Changing a minibinder against the YafQ family toxin, one variant at a time

The target is the Type II toxin-antitoxin system YafQ family toxin from Olsenella.

Target sequence: MYRLSRTGQFDRDVKACLKRRWEGEALREAIAELANSDVTPIDARMRPHALSGEWKGYRAIHVPSKKLPPKDKWVLVYRVRGSELQLVRTGSHQIYQMK

Starting binder sequence, 88 residues: NKKKKEDDDDIFLLIFFLFAVSKLVKRLIREFKKGKPTGYTKEQVYNLLDILKELKQAFKEHGLDKYVKIVDKYEKMLEKLLKEIEKQ

Computed backbone of the complex, before any changes:
Amino acid sequence: MYRLSRTGQFDRDVKACLKRRWEGEALREAIAELANSDVTPIDARMRPHALSGEWKGYRAIHVPSKKLPPKDKWVLVYRVRGSELQLVRTGSHQIYQMK
Amino acid sequence: NKKKKEDDDDIFLLIFFLFAVSKLVKRLIREFKKGKPTGYTKEQVYNLLDILKELKQAFKEHGLDKYVKIVDKYEKMLEKLLKEIEKQ
Repeated sequence: MYRLSRTGQFDRDVKACLKRRWEGEALREAIAELANSDVTPIDARMRPHALSGEWKGYRAIHVPSKKLPPKDKWVLVYRVRGSELQLVRTGSHQIYQMK
Repeated sequence: NKKKKEDDDDIFLLIFFLFAVSKLVKRLIREFKKGKPTGYTKEQVYNLLDILKELKQAFKEHGLDKYVKIVDKYEKMLEKLLKEIEKQ
């Protein structure tokens, strides 16, 4: 299990997602999946991938919401540095425009 | 009522993270009981304890004694785990 950390912006992003009534349990499941990804590969349905450009060195998954938001509309951006996994951003794809 | 609405949003965030951390605590204890503890596991226990301390302080500031007691429960579980790791 990785050592977890969060950015201040991640906390603000989560608050915004919850205020929109996005499925918080799906995000908790995504966080748990990421935390264990040092020993268990992330579920391929979350489509883990490296980011490029201004996000070089960061990775993303899709949060597995069932209805709200619709499938594939919720992303979580993270970075792995040694044994640390940092939760960086979460929300719609618009977060890629505001690093 | 802007302040009350912002406080409700902050409380929902704290509760969200409490239950996110609870999943991680339960997973960490389960993995330890499978017989593969390491120094990495101790570092994870300290990491989760630091997060719980932050949440407990925030719940106290909002007067949410019910959630403070829940944090105390998970802190005690991790402290017990830490003692068990040190015996190996």

Every structure here is a computed model, and every effect on binding described below is likewise a computational prediction, not a measurement.

The first variant is E31N, a replacement near the end of the binder's first helix. In the starting binder, which serves as the first working design, E31 points toward the target without holding any lasting contact. Swapped into the working design, E31N is predicted to improve binding, so N31 is carried forward. The new asparagine forms a hydrogen bond with the target's N36. Nearby, the binder's L24 now also touches the target's L4, R27 forms a salt bridge with the target's E29, and K36 reaches the target's V39. A likely reason is that a neutral amide pairs well with another amide, where the glutamate had found no partner.

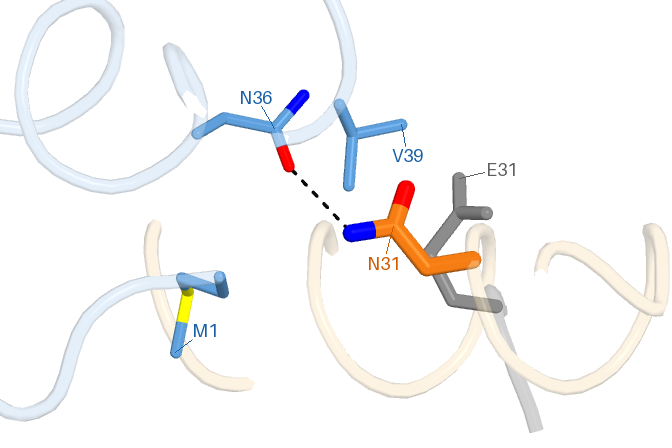
Close-up of E31N, with the old side chain in gray, the new one in orange and the target's M1, N36 and V39 in blue. Throughout, dashed lines are the polar contacts of just the one model drawn; the text counts only contacts that most of the models share.

The next variant, D9L/L24A, changes both ends of the first helix. D9 lies against the target's K15 and K19 and forms a salt bridge with K19. L24 sits farther along, in contact with the target's M1, L4 and A32. Where D9L/L24A is made, the binder's predicted affinity falls a long way, and the working design stays as it was. L9 now rests on the target's D11, while A24 only grazes M1 and N36. The whole binder also settles differently on the target, and the salt bridge between the binder's D10 and the target's K15 is lost. Leucine cannot pair with a lysine's charge, and alanine offers little surface for greasy contact. Either loss could plausibly contribute, but the two are not separated here.

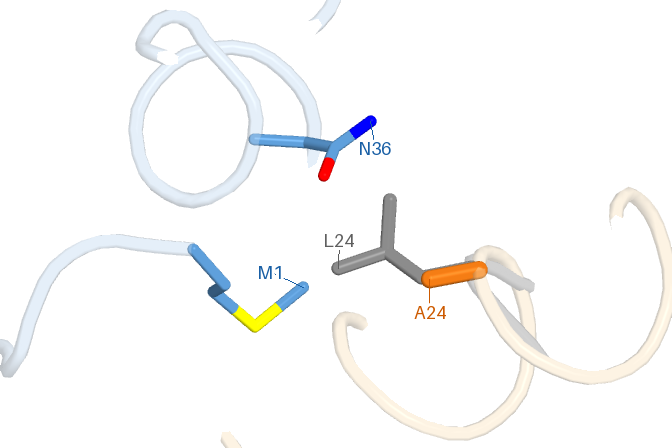
Close-up of L24A, with the old binder laid onto the new pose and the target's M1 and N36 drawn.

F16Y/N31T also works along helix 1. F16 is surrounded by the target's V14, L18, G24, L27, R28 and I31, and N31 holds its hydrogen bond to the target's N36. The binder is changed by F16Y/N31T, and what is expected to follow is plain impairment of binding. The working design is kept. Y16 stays against most of the same residues but no longer touches I31. Its side chain hydrogen-bonds to the backbone of the target's G24 and R28, and its own backbone also hydrogen-bonds to R28. T31 finds no lasting partner. Perhaps the tyrosine's added polarity sits poorly in a largely greasy pocket, or perhaps the lost hydrogen bond to N36 matters more. The pair cannot say which.

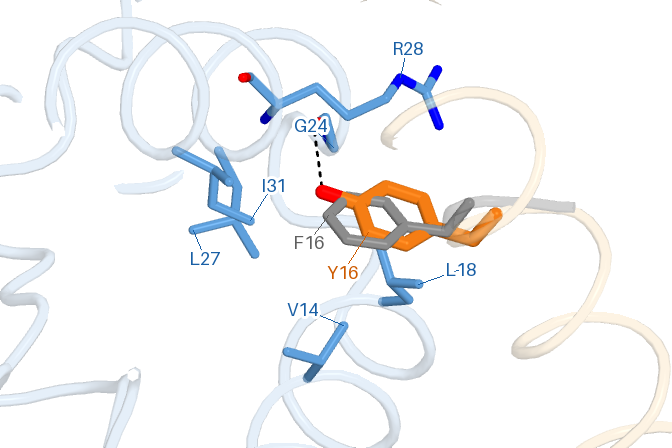
Close-up of F16Y, with the target's V14, L18, G24, L27, R28 and I31 drawn.

L13H/N31M follows. L13, on helix 1, rests against the target's D11, V14 and K15, and N31 again starts with its hydrogen bond to the target's N36. For variant L13H/N31M, the modelled outcome is a binder looser than the working design, which therefore does not change. H13 still touches the same three target residues, and M31 leans on the target's M1 in place of the hydrogen bond. The salt bridge between the binder's R27 and the target's E29 also disappears. Histidine is more polar than leucine, which may suit V14 less well, but the change at position 31 is an equally open explanation.

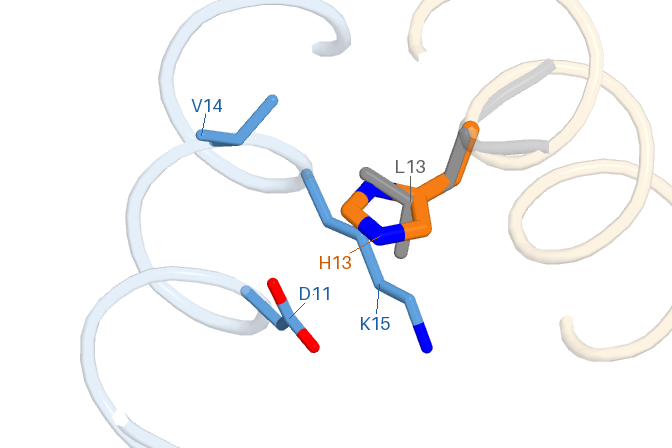
Close-up of L13H, with the target's D11, V14 and K15 drawn.

A58T is a single replacement on the second helix, at a position where the alanine touches nothing on the target. Swapped into the working design, A58T is predicted to weaken binding, and A58 is retained. T58 touches nothing on the target either. In the model, the binder's D9 no longer rests against the target's K15, and N47 loses its hydrogen bond to the backbone of the target's L4. Both residues are separate from the edited side chain, so the contacts do not really explain the result.

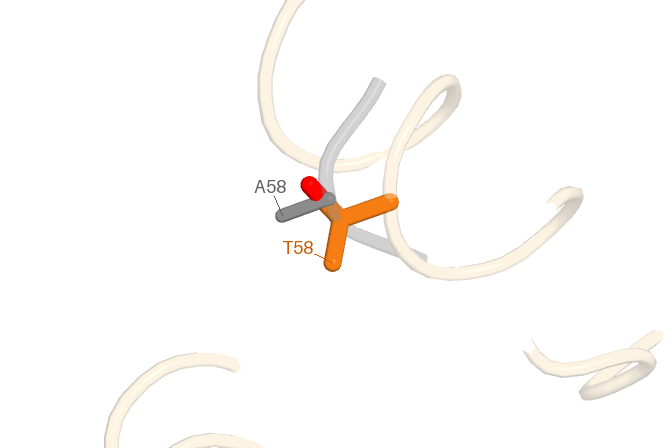
Close-up of A58T, where no target residue is close enough to be drawn.

F17L/R27I alters two more helix 1 positions. F17 lies against the target's R6, F10 and D11. R27 forms salt bridges with the target's E29 and E33 while resting on A32 and N36. Where F17L/R27I is made, the binder's affinity is predicted to climb, so both replacements join N31 in the working design. L17 keeps only its contact with R6. I27 gives up both salt bridges but now touches the target's M1 along with A32 and N36. One reasonable inference is that a greasy side chain at position 27 suits M1 and A32, enough to make up for the lost charge pairs. Because the edits came together, the gain cannot be assigned to either one.

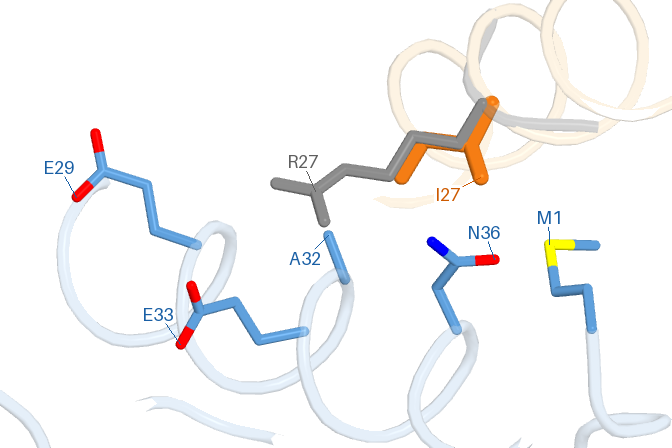
Close-up of R27I, with the target's M1, E29, A32, E33 and N36 drawn.

K36M sits in the loop between the helices. In the present working design, K36 has no lasting contact with the target. The binder is changed by K36M, and the computed consequence for binding is no clear net effect. The working design keeps its lysine. M36 does settle against the target's V39, and the binder's L24 again touches the target's L4. A greasy side chain beside valine is sensible chemistry, but here the added contact seems to be worth little.

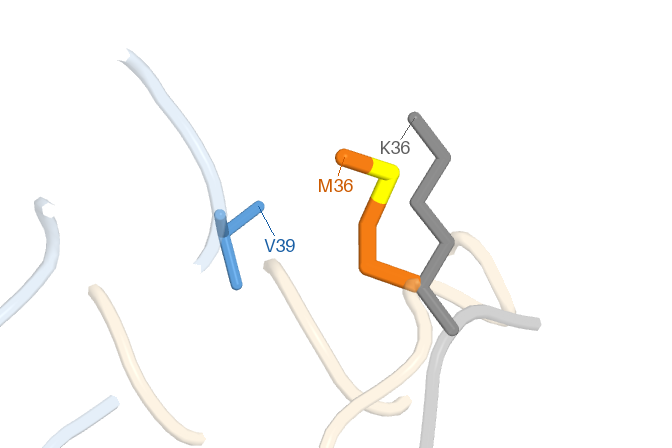
Close-up of K36M, with the target's V39 drawn.

L13N returns to position 13, this time alone. L13 is still in contact with the target's D11, V14 and K15. For variant L13N, the expected outcome is a binder much looser than the working design, so leucine stays. N13 touches only K15, having lost D11 and V14, and the binder's L48 also comes away from the target's M1. Asparagine is smaller than leucine and polar, so it probably cannot replace the greasy contact with V14. With no second edit involved, this is direct evidence that the prediction depends on the side chain at position 13.

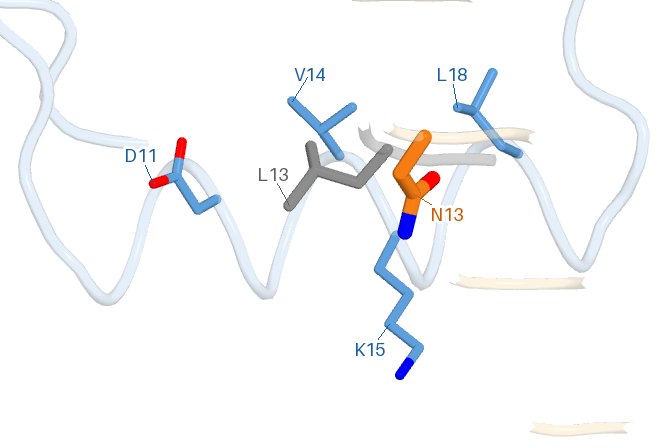
Close-up of L13N, with the target's D11, V14, K15 and L18 drawn.

F12V/L24R pairs a position at the edge of the interface with one inside it. F12 makes only slight contact with the target's L18, while L24 rests on the target's M1 and A32. Swapped into the working design, F12V/L24R is predicted to harm binding severely, and neither replacement is kept. V12 has no lasting contact. R24 touches M1 and N36, hydrogen-bonds to N36 and forms a salt bridge with the target's D38, but the binder as a whole adopts a different placement. A charged arginine is probably a poor substitute for leucine beside M1 and A32, even with new polar partners. The share owed to F12V remains unknown.

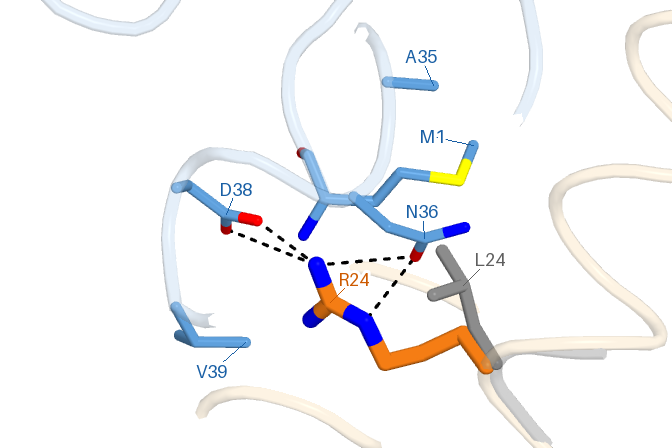
Close-up of L24R, with the old binder laid onto the new pose and the target's M1, A35, N36, D38 and V39 drawn.

D9E/F19E places two glutamates on helix 1. D9 forms a salt bridge with the target's K19, and F19 lies against the target's R28. Where D9E/F19E is made, the modelled affinity is essentially preserved, and the working design continues unchanged. E9 keeps the salt bridge to K19. E19 still rests on R28 and adds a salt bridge to it. Both glutamates carry the negative charge that suits these basic partners, which may be why the pair is tolerated.

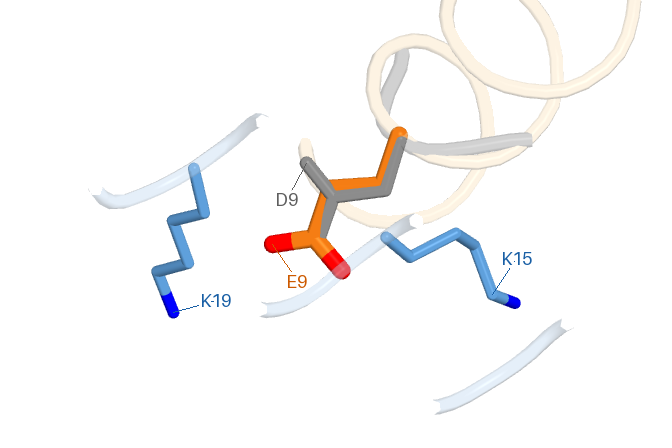
Close-up of D9E, with the target's K15 and K19 drawn.

F19E/L24I combines the same change at position 19 with a subtle one at 24. Beforehand, F19 rests on the target's R28 and L24 on the target's M1 and A32. The binder is changed by F19E/L24I, and the prediction is again no net effect on binding, so the working design stands. E19 forms its salt bridge with R28, while I24 keeps M1 and A32 and adds the target's A35. Contacts from the binder's Y40 to the target's S83 and from L48 to M1 are lost. Isoleucine is as greasy as leucine and much the same size, which fits the small effect.

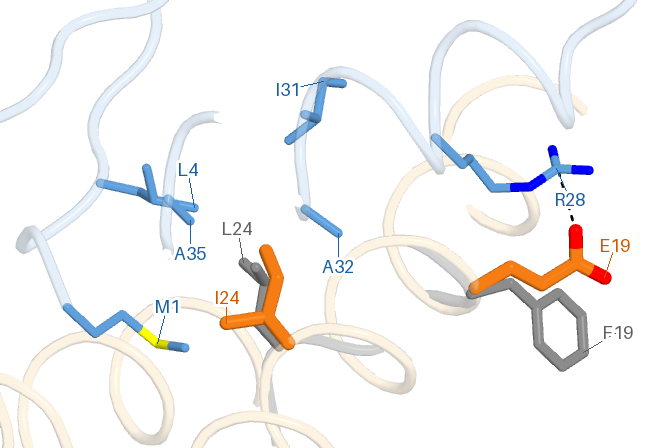
Close-up of F19E/L24I, with the target's M1, L4, R28, I31, A32 and A35 drawn.

K34G lies toward the end of helix 1, where the lysine has no lasting contact with the target. For variant K34G, the predicted outcome is a binder on par with the working design, which keeps K34. G34 makes no contact either, and the only gain noted is the binder's L24 touching the target's L4. A side chain that meets nothing on the target can plausibly be removed at little cost to the interface.

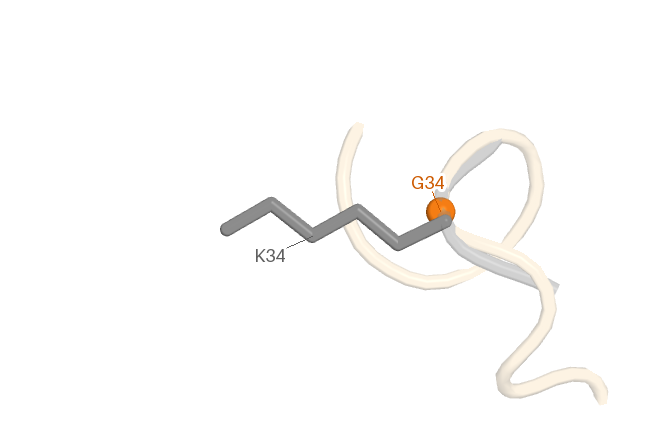
Close-up of K34G, where no target residue is close enough to be drawn.

L24E tests position 24 by itself. L24 again starts against the target's M1 and A32. Swapped into the working design, L24E is predicted to impair binding heavily, and the leucine remains. E24 touches M1 and L4 but loses A32, and the binder's N47 gives up its hydrogen bond to the backbone of L4. The likely reason is that a negative charge is poorly suited to these greasy neighbours, and it gains no charged partner in return.

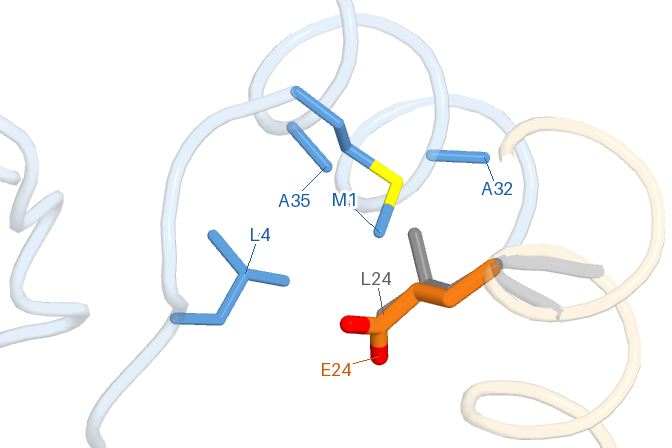
Close-up of L24E, with the target's M1, L4, A32 and A35 drawn.

Y40L is a loop replacement. Y40 rests against the target's S83. Where Y40L is made, the binder's affinity is expected to hold steady, and the working design keeps tyrosine. L40 only brushes S83, while the binder's L24 regains contact with the target's L4. The tyrosine's contact with this small polar residue appears to contribute little.

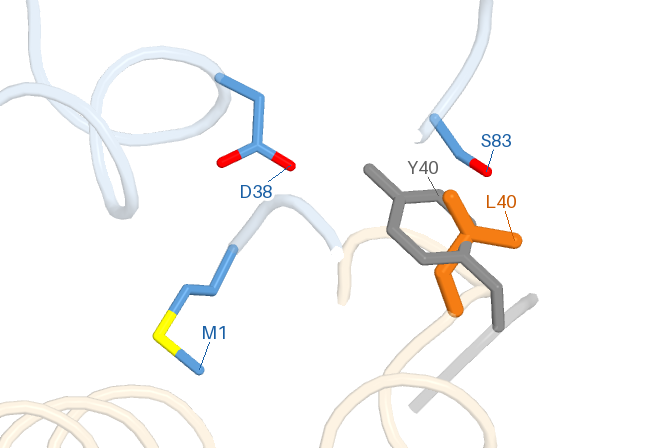
Close-up of Y40L, with the target's M1, D38 and S83 drawn.

L24I now appears on its own, starting from L24 against the target's M1 and A32. The binder is changed by L24I, and the computed result is no net effect on binding, so L24 is kept. I24 holds M1 and A32 and also touches the target's A35, although the binder's L48 loses its contact with M1. One greasy side chain seems to serve about as well as the other here.

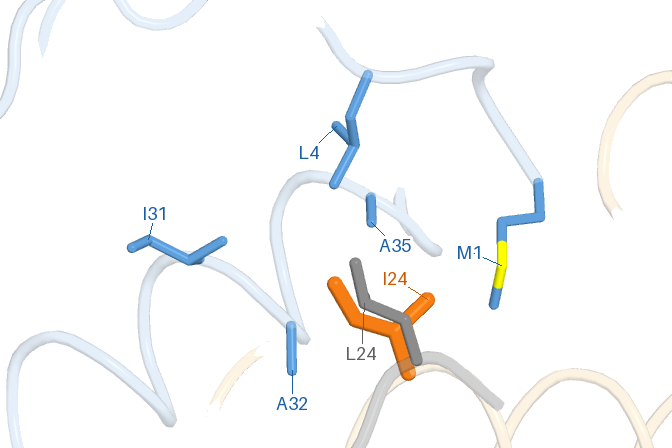
Close-up of L24I, with the target's M1, L4, I31, A32 and A35 drawn.

F19E/K36M joins two replacements already seen in other variants. F19 rests on the target's R28, and K36 has no lasting contact. For variant F19E/K36M, the modelled outcome is a binder level with the working design, which again does not change. E19 forms a salt bridge with R28, M36 touches the target's V39, and the binder's K23 gains a salt bridge with the target's E29. Y40 loses S83. Reasonable new contacts do not add up to a predicted gain, and the contacts alone do not explain why.

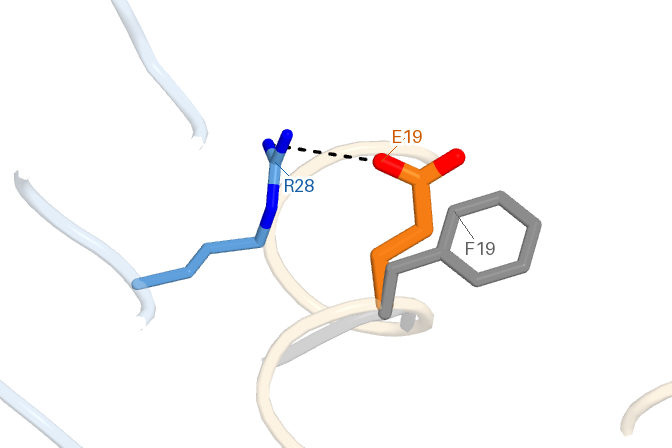
Close-up of F19E, with the target's R28 drawn.

L13V/F16M trims two greasy side chains on helix 1. L13 touches the target's D11, V14 and K15, while F16 touches V14, L18, G24, L27, R28 and I31. Swapped into the working design, L13V/F16M is predicted to weaken binding, and both original residues stay. V13 loses D11, and M16 loses L18. The binder's K23 also loses its salt bridge with the target's E25. Valine is smaller than leucine, and methionine lacks phenylalanine's aromatic ring, so a poorer fit is plausible, though the blame cannot be divided.

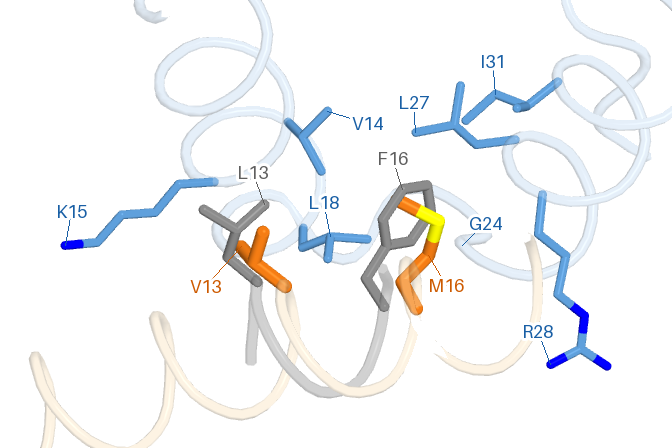
Close-up of L13V/F16M, with the target's V14, K15, L18, G24, L27, R28 and I31 drawn.

E54D shortens an acidic side chain on helix 2. E54 forms a salt bridge with the target's R6. Where E54D is made, the predicted affinity is about the same, and E54 is retained. D54 keeps the charge but no longer holds a lasting contact with R6, perhaps because its side chain is shorter. The salt bridge therefore seems to add little to the prediction.

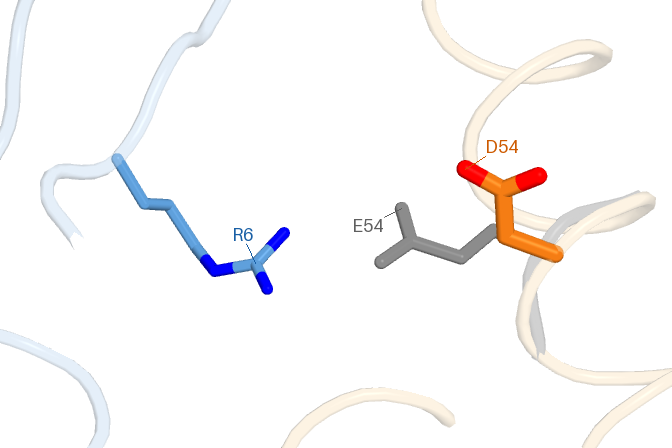
Close-up of E54D, with the target's R6 drawn.

The best design overall is therefore the starting binder with E31N, F17L and R27I, and it is predicted to bind better than the start.

Final binder sequence: NKKKKEDDDDIFLLIFLLFAVSKLVKILIRNFKKGKPTGYTKEQVYNLLDILKELKQAFKEHGLDKYVKIVDKYEKMLEKLLKEIEKQ

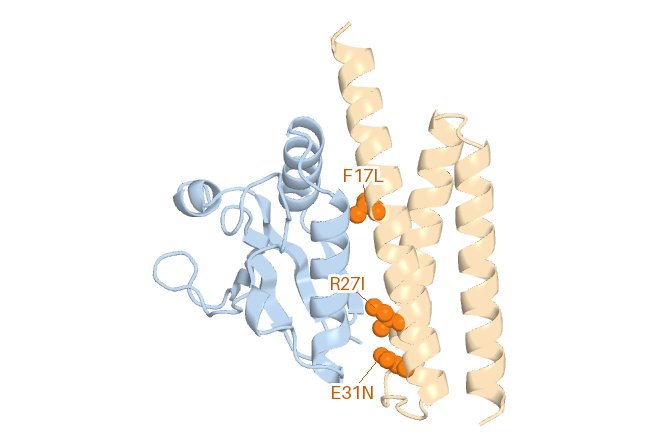
The whole final complex, with the target in pale blue, the binder in pale orange and the side chains that differ from the start shown as orange spheres.

What this target appears to want is a first helix with a greasy face. The predictions favor leucine or isoleucine at binder position 24, against the target's M1 and A32. Glutamate there is heavily penalized on its own, and alanine and arginine appear only in pairs that do badly. At position 13, beside V14, they favor leucine. Asparagine alone is very costly, while histidine and valine occur in weaker pairs. Phenylalanine is the best-supported choice at position 16, although tyrosine and methionine were each tried only alongside another change.

Around that greasy face, charge and polarity should match the target. An acid at position 9 suits K19, with aspartate and glutamate both acceptable. Position 19, against R28, accepts phenylalanine or glutamate. Asparagine at position 31 is favored over glutamate and can pair with N36, while threonine and methionine there are less certain because they came in pairs. Leucine at 17 and isoleucine at 27 are favored together, with their separate shares unknown.

Positions 34, 36, 40 and 54 tolerate the replacements tried, so they look like poor places to seek large gains. Position 58 is a caution, since a residue that never touches the target can still matter to the prediction. Above all, the predictions advise against putting polar or charged side chains at 13 or 24, and against counting a new contact as an improvement in itself.